The target was a thioesterase from Actinomycetes. Its site combined a largely nonpolar helical surface with an adjoining stretch of aromatic side chains and several polar loop residues.

Target sequence: MTDTTGTYKLWRKLSDKPLGKLAFSAGASLKAPYFASVTPYVAELEYGHAVVKGPKWWFVQNHIGTFHAIAACNLAEVGMGMVMEASTPASHRWLPKSMKVDYLAKAESSLTATASFLEPVDWDAITAGQDVVVDIAIRDNKGTEVVHAQITTWVTPKPAK

Starting minibinder, 83 residues: GEEIYDVEINFTDPDGDPVTVNIRLVKEEKGGELHRTLTIETQRIDADTGEVTYRYTSPTFTDEDEDAAAFFDELWDEAALAQ

The predicted pose of the binder on its target:
């Protein structure tokens, strides 16, 4: 798959410049402002793959001082959004459809979400609506998987222009 | 003392609108302890009208968590390269 999305082109322009990943990440809320609530930092982005860090600031914590479960879900959604924005061709559009989440361990540190397609996507075969699943593993600073999510998107072709 | 990096990054978003990201990193001694803070301001302008269509100022982030220190170390190194 070649580099064809505007989001991925912007990533390529910024990511190897000093503080460019931070600037790209600050702009991530342009499509979904609620993403700012977990202050995501996009560390890696390419077709079908994204790594997003969520620092454990005071405002993402629950009352006992761990990373809030719903904040972790929002971090997973950022990961899905990045994969879909970097990977969905201009001929298609997508919307989130559902999320399945397993809480596997206490989230006691900053978190890193690694998002990828569950299965390879054949975009040309999508001629009506089809589910495309993004798989997200969220790990703490010791590498322990603390949350696992799968987000199903609904992908449709755009009308011919 | 106090050490400050102010870095402005400008780009065009995928819709063609100008975006400015201002990153302020501060290292200072407060109450006998060393603190690092980060503040980010993001502004988007409609290219056709010149109107600000988006403005966000982050909370002030601090390096009080030990694993936040590594993140601040990376950002600090990058800010020095941006000067």
């Amino acid at each position: 798959m070649t580099d064809t999305t505007g989001t991925y082109k912007l990533w390529r322009k910024l990511s190897d410049k000093p503080l460019g990943k931070l600037a790209f990440s600050a702009g991530a809320s342009l499509k979904a402002p609620y993403f700012a609530s977990v202050t995501p930092y996009v560390a890696e982005l390419e077709y079908g793959h994204a790594v997003v860090k969520g620092p454990k600031w005071w405002f993402v914590q629950n009352h006992i001082g761990t990373f809030h479960a719903i904040a972790a879900c929002n971090l997973a959604e950022v990961g899905m959004g990045m994969v879909m924005e970097a990977s969905t061709p201009a001929s298609h559009r997508w919307l989130p459809k559902s999320m399945k989440v397993d809480y596997l361990a206490k989230a006691e540190s900053s978190l890193t979400a690694t998002a990828s397609f569950l299965e390879p996507v054949d975009w040309d075969a999508i001629t009506a609506g089809q589910d495309v699943v993004v798989d997200i593993a969220i790990r703490d600073n010791k590498g322990t998987e603390v949350v696992h999510a799968q987000i199903t998107t609904w992908v449709t072709p755009k009308p011919a222009k | 003392g106090e050490e400050i990096y102010d870095v402005e990054i400008n780009f065009t978003d995928p819709d063609g609108d100008p975006v400015t990201v201002n990153i302020r990193l501060v290292k200072e001694e407060k109450g006998g302890e060393l603190h690092r803070t980060l503040t980010i301001e993001t502004q988007r302008i409609d290219a056709d009208t010149g109107e600000v269509t988006y403005r966000y100022t982050s909370p002030t982030f601090t390096d009080e968590d030990e694993d936040a220190a590594a993140f601040f170390d990376e950002l600090w190194d990058e800010a020095a390269l941006a000067q």

Initially, the binder's strands covered target Leu19, Leu22, Ala23 and Leu30, a loop met target Trp57 and Phe59, and its helix stretched from target Asn141 to Pro18. All structures and binding effects described here came from computation, not experiment.

## Variant 1: F61L, E64S

In the model, F61L with E64S appeared to boost binding over the start. Binder Leu61 kept phenylalanine's loop contacts with target Thr39, Trp57 and Phe59, position 64 stayed off the interface, and binder Tyr54 gained target Ser29. Leucine may have fitted better, but both substitutions were carried forward as the running best.

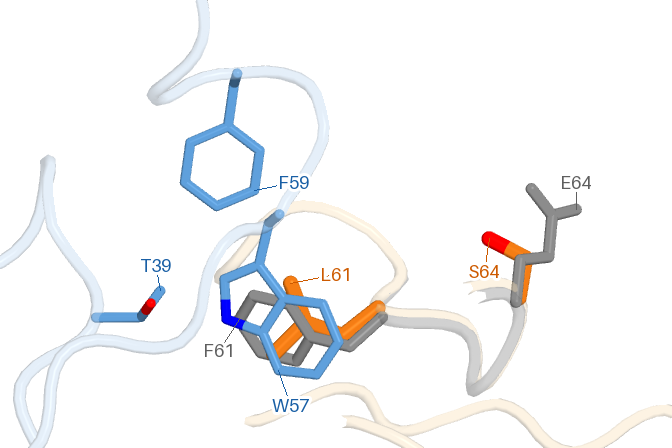
F61L and E64S with target Thr39, Trp57 and Phe59; old side chains are gray, new ones orange and target residues blue. In every panel, a dashed line is a polar contact in that particular model; some don't hold up in repeat predictions, and the text doesn't count them.

## Variant 2: T12I, L61F, L81A

Built from the running best, the T12I/L61F/L81A variant was the weaker predicted binder. Restored Phe61 met the same partners as leucine, binder Ile12 still only grazed target Leu10, and binder Ala81 retained target Pro18. These contacts did not explain the decline.

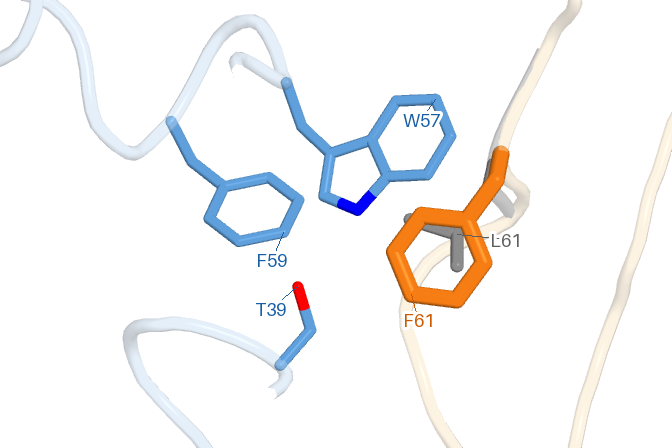
L61F beside target Thr39, Trp57 and Phe59.

## Variant 3: Y54A, A68E

The Y54A/A68E variant was about level with the running best in computed binding and was not kept. Binder Ala54 held target Leu30 but lost Ser29 and Pro33, while binder Glu68 left target Trp57 and skimmed Lys56. A new salt bridge from binder Asp13 to target Lys31 may have compensated.

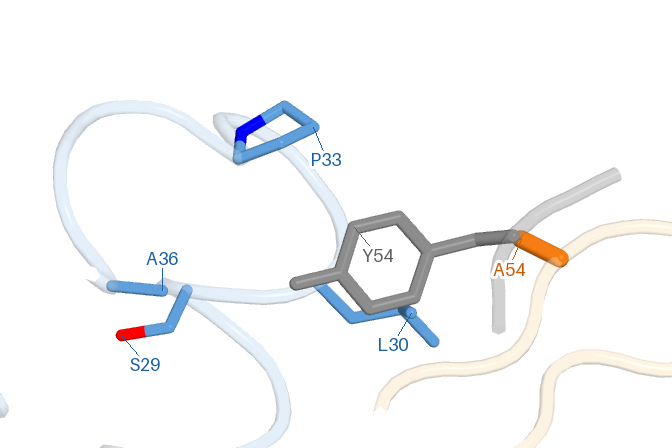
Y54A with target Ser29, Leu30, Pro33 and Ala36.

## Variant 4: F11I, V21G

The predicted affinity conferred by F11I and V21G trailed that of the running best by far. Binder Ile11 retained target Leu10 and Leu14 but lost Ala23, and binder Gly21 gave up valine's contacts with target Ala23 and Ala26. Shrinking both strand residues probably left a hollow over these small alanines.

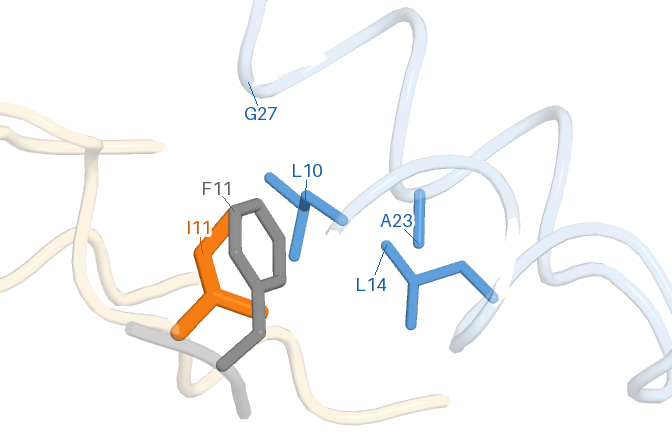
F11I with target Leu10, Leu14, Ala23 and Gly27.

## Variant 5: L38K, F72M

With L38K and F72M, the binder was expected to grip the target far worse. Its strand residue Lys38, like leucine, only brushed target Leu22, and its helix residue Met72 lost phenylalanine's contact with target Trp57. A charge in nonpolar surroundings or the missing ring could have been responsible.

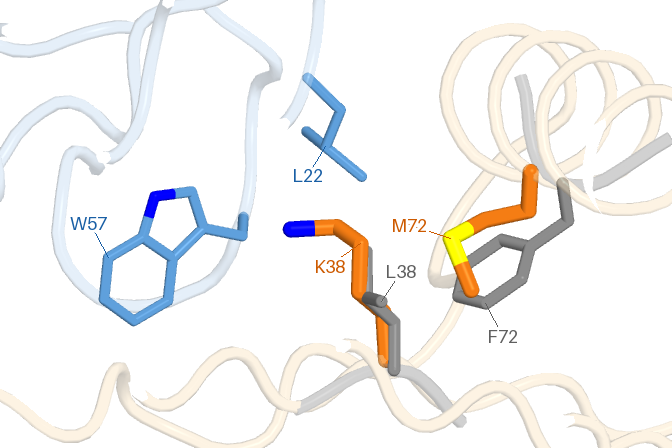
L38K and F72M with target Leu22 and Trp57.

## Variant 6: F11Q, D67Y

The computed effect of F11Q and D67Y on binding was strongly negative. Binder Gln11 hydrogen-bonded to the target's Ala23 backbone but put a polar amide beside Leu10 and Leu14. Binder Tyr67 reached target Lys53 yet forfeited aspartate's hydrogen bonds to Ser110 and Asn141. Either exchange may have been costly.

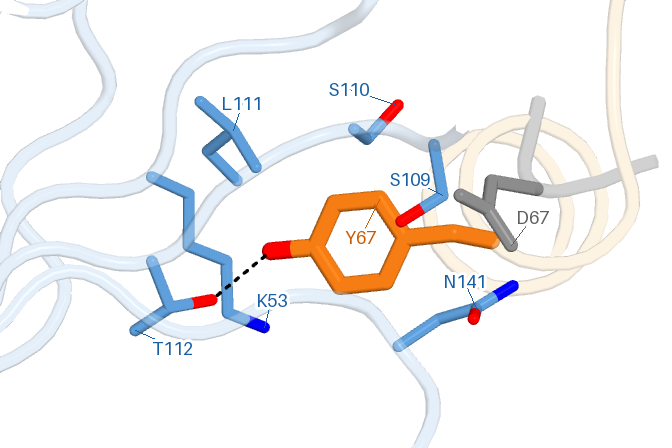
D67Y with target residues including Lys53, Ser110 and Asn141.

## Variant 7: V19L, Y54L, D67H

By prediction, V19L, Y54L and D67H together appeared neutral, and they were not retained. Binder Leu19 loosened against target Leu30, and binder Leu54 lost target Ser29 and Pro33. Binder His67 left target Asn141 but made backbone hydrogen bonds with Glu108 and Ser110, suggesting that this polar edge accepted other arrangements.

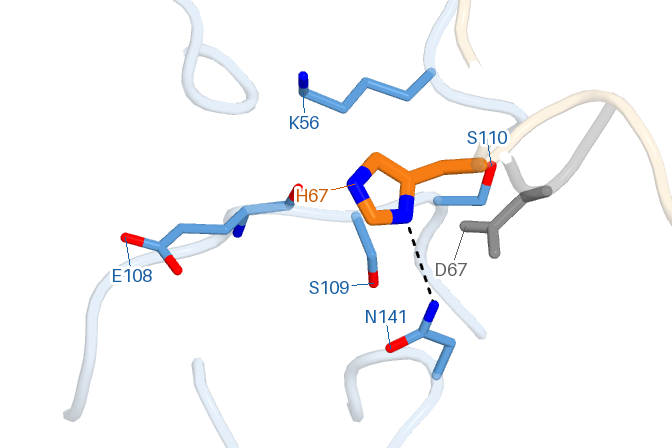
D67H with target Lys56, Glu108, Ser109, Ser110 and Asn141.

## Variant 8: V7I, A82L

Made from the running best, the V7I/A82L variant was modelled as neither stronger nor weaker and was set aside. Binder Ile7 met target Leu19 as valine had. Near the binder's helix end, Leu82 settled against target Pro18 and Leu19, where alanine had only grazed the proline. More contact brought no evident benefit.

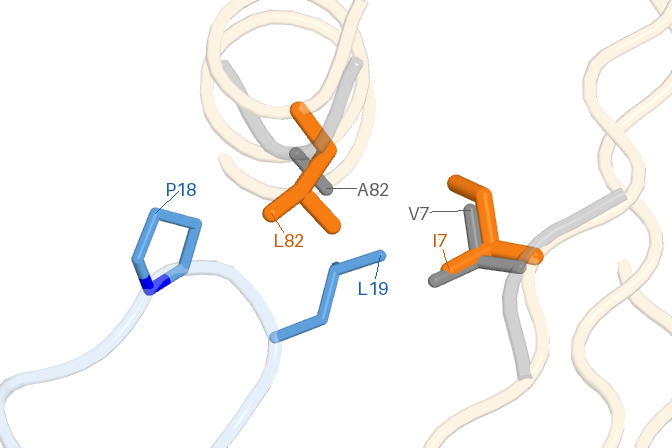
A82L and V7I beside target Pro18 and Leu19.

## Variant 9: V19E, Y54L, A79V

The V19E/Y54L/A79V variant was a much weaker predicted binder than the running best. Binder Glu19 scarcely reached target Leu30, formerly valine's partner, while binder Val79 closed on target Leu19. Y54L again shed target Ser29 and Pro33, but had been tolerated in variant 7, which pointed to the new charge or the bulkier residue 79.

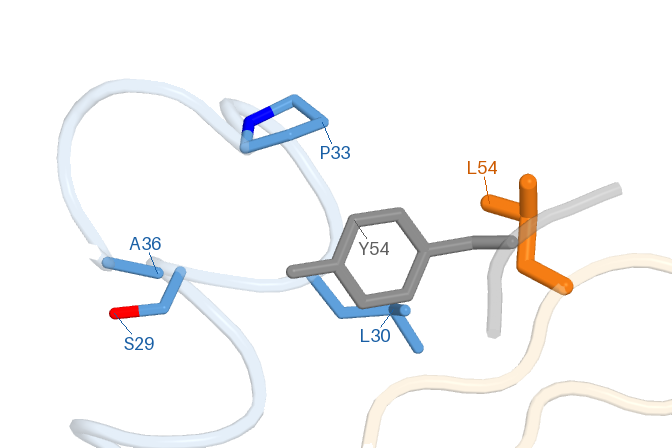
Y54L with target Ser29, Leu30, Pro33 and Ala36.

## Variant 10: V7I, L61I

The modelled affinity with V7I and L61I fell below that of the running best. Binder Ile7 still met target Leu19, but binder Ile61 kept only target Thr39, losing Trp57 and Phe59. Since V7I had been tolerated in variant 8, isoleucine's branching near the backbone was the likelier problem.

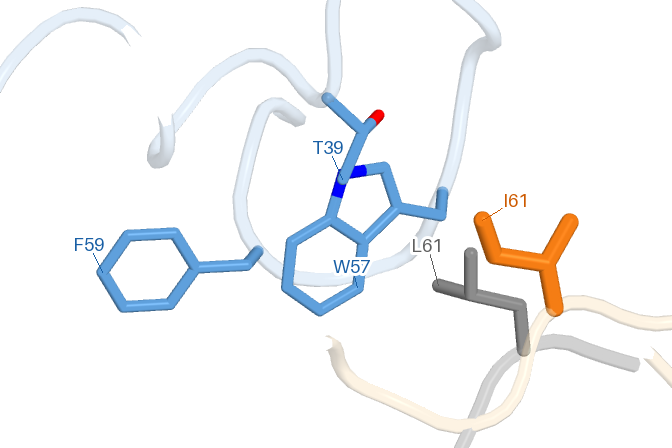
L61I with target Thr39, Trp57 and Phe59.

## Variant 11: V19W, I23L, L61Y

With V19W, I23L and L61Y, the binder's predicted grip was much worse. Its Leu23 and Tyr61 kept their predecessors' partners, whereas its Trp19 shifted from target Leu30 to Gly27 and Lys31. Binder Arg44 also lost target Leu30. The large indole may have disturbed the sheet's fit, though no substitution was isolated.

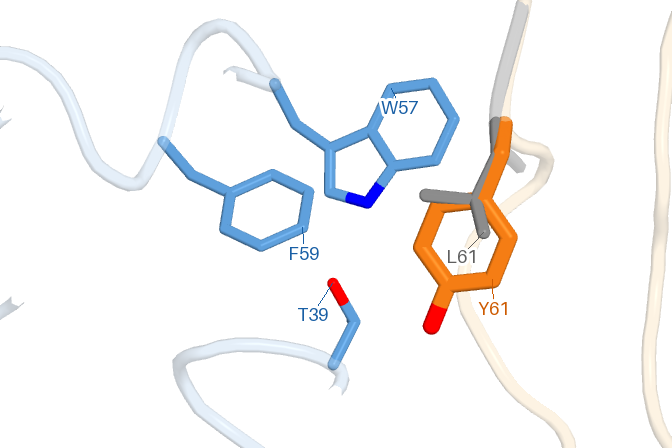
L61Y beside target Thr39, Trp57 and Phe59.

## Variant 12: D63P, A68E, E78Q

The effect of D63P, A68E and E78Q on predicted binding was positive, and all three entered the running best. Unlike aspartate, the binder's loop residue Pro63 lay against target Trp57, a common pairing of proline with an aromatic ring. Binder Glu68 kept alanine's contact with that tryptophan and hydrogen-bonded to target Ser110 and the Lys56 backbone. Binder Gln78 preserved glutamate's contacts with target Pro18 and Leu19.

Nearby, binder Thr60 gained a backbone hydrogen bond with target Trp58, while binder Asp67 lost its bond to the target's Ser110 backbone. Glu68 had formed no hydrogen bonds to the target in variant 3, so its role probably depended on its neighbours.

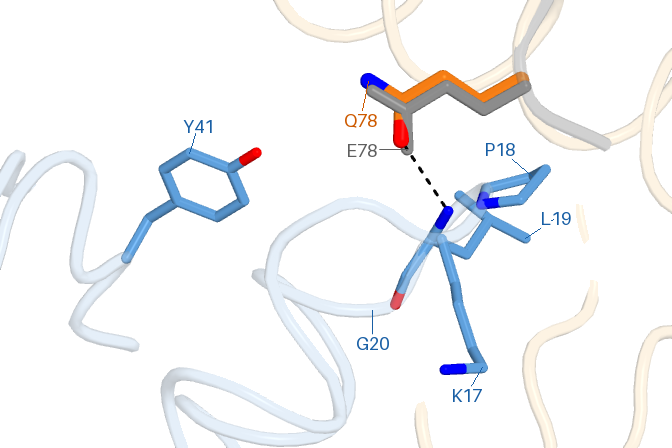
E78Q with target Lys17, Pro18, Leu19, Gly20 and Tyr41.

## Variant 13: I40V, L75E, A79R

In the calculation, I40V, L75E and A79R appeared to compromise binding severely. The variant could not be placed reliably, leaving its contacts unknown. Previously, binder Ile40 had met target Leu22, binder Leu75 had covered target Leu19 and Leu22, and binder Ala79 had bordered that patch. Charges plausibly suited this greasy surface poorly.

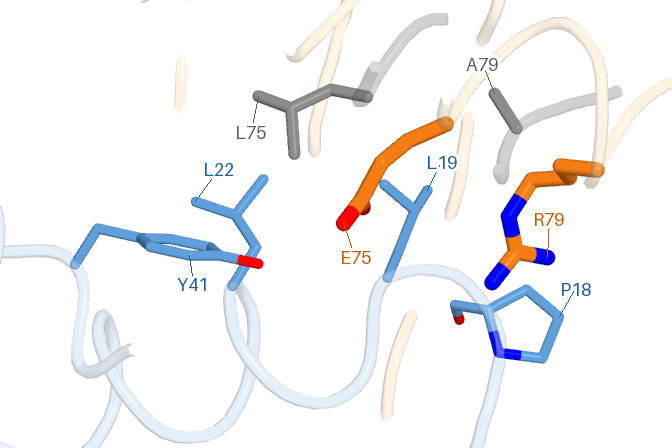
L75E and A79R laid onto the earlier design's pose, with target Pro18, Leu19, Leu22 and Tyr41.

## Variant 14: D67L, E68W, A79M

Derived from the running best, the D67L/E68W/A79M variant was by far the weaker predicted binder. Binder Leu67 stayed beside target Asn141 without hydrogen-bonding, and binder Trp68 traded bonds to target Lys56 and Ser110 for contact with Pro55. Binder Met79 engaged target Leu19. Stripping polar partners from the target's loops was a likely cost.

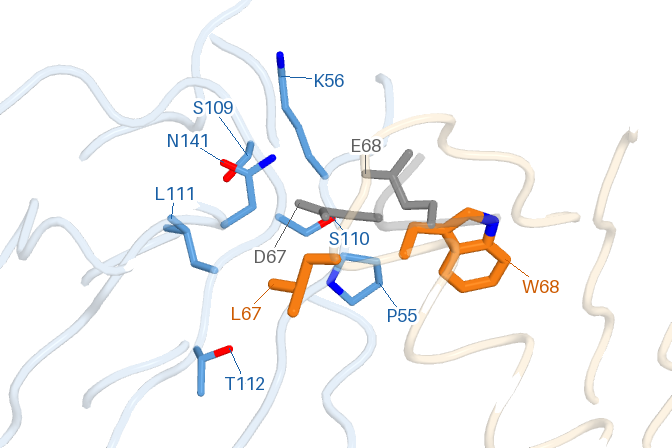
D67L and E68W with target residues including Pro55, Lys56, Ser110 and Asn141.

## Variant 15: R44L, S58T

The R44L/S58T variant was much like the running best in computed binding and was not adopted. Binder Leu44 met target Leu30 as arginine had, suggesting that this contact needed no charge. Binder Thr58 newly grazed target Thr39, and the backbone hydrogen bond to target Trp58 disappeared without a net penalty.

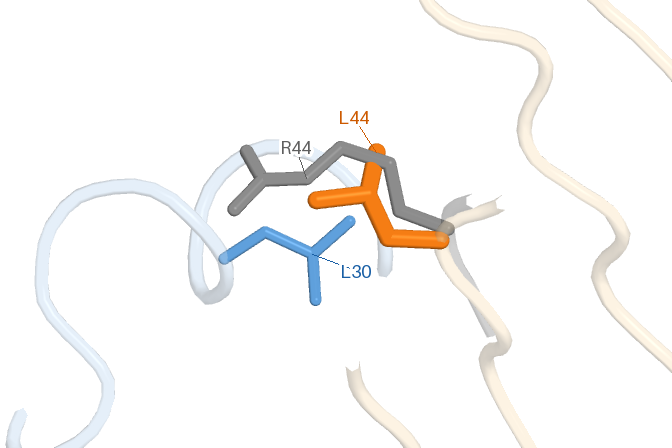
R44L beside target Leu30.

## Variant 16: F71W, A79L

The expected affinity with F71W and A79L trailed that of the running best. Binder Trp71 kept target Tyr41 and Trp57 but exchanged Pro55 for Leu22, which binder Leu75 then no longer touched. Binder Leu79 pressed closer to target Leu19. Either larger side chain may have crowded the helix face.

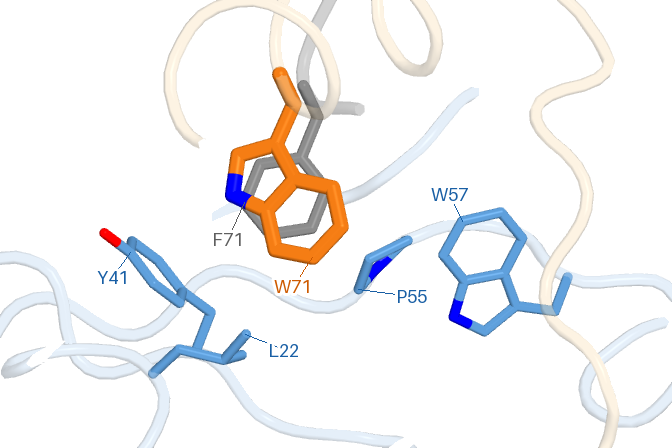
F71W with target Leu22, Tyr41, Pro55 and Trp57.

## Variant 17: F11L, P63F

With F11L and P63F, the binder was predicted to hold the target far less well. Its Leu11 retained target Leu10 and Ala23 but missed Leu14, and its Phe63 lost proline's contact with target Trp57. Nonpolar character alone apparently could not replace shape.

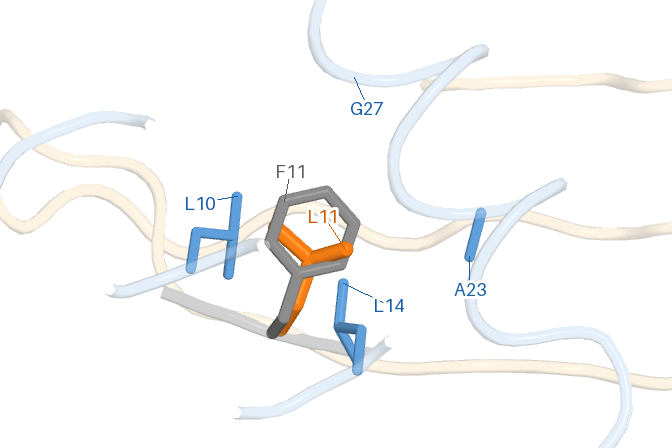
F11L with target Leu10, Leu14, Ala23 and Gly27.

## Variant 18: D13E, V19L, L38I

The modelled effect of D13E, V19L and L38I on binding was negative. Binder Glu13 grazed target Gly27 instead of Leu30, binder Leu19 eased away from target Leu30, and binder Ile38 lost a faint contact with target Trp57. These small shifts gave no clear explanation.

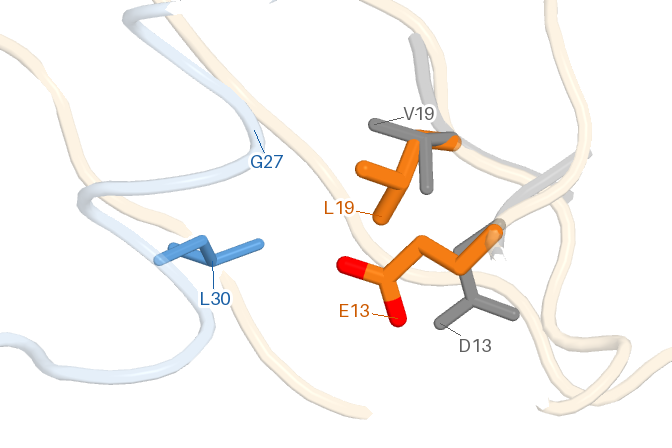
V19L and D13E with target Gly27 and Leu30.

## The resulting design

Variant 12 was the overall best. It carried F61L, D63P, E64S, A68E and E78Q, and was predicted to bind far better than the start.

Final sequence: GEEIYDVEINFTDPDGDPVTVNIRLVKEEKGGELHRTLTIETQRIDADTGEVTYRYTSPTLTPSDEDEAAFFDELWDQAALAQ

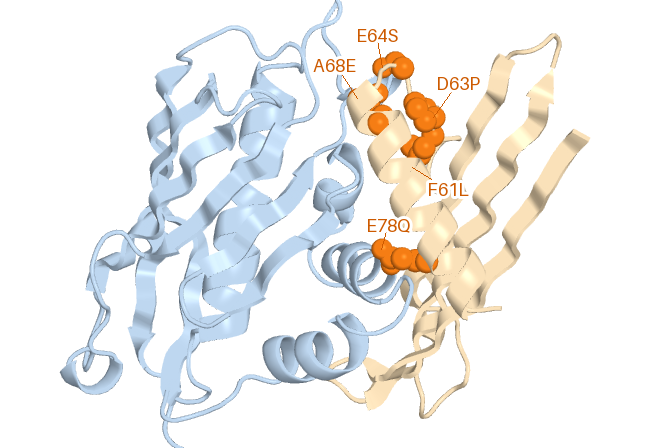
The final complex, with the target pale blue, the binder pale orange and side chains differing from the start as orange spheres.

Because substitutions came in groups, individual preferences remained inferences. Over the target's helical surface, the predictions favored closely fitted nonpolar binder residues: Phe11 spanning target Leu10, Leu14 and Ala23, valines at binder positions 19 and 21, and binder Ile40 and Leu75 around target Leu22. Around target Trp57, they favored binder Leu61, Pro63 and Phe71, with hydrogen-bonding side chains at binder positions 67 and 68 facing the polar loops. Binder positions 7, 44, 54 and 82 seemed more forgiving.

The predictions argued against shrinking binder residues 11 and 21, placing charges at 19, 38 or 75, making 67 and 68 nonpolar, or adding bulk at 71 and 79.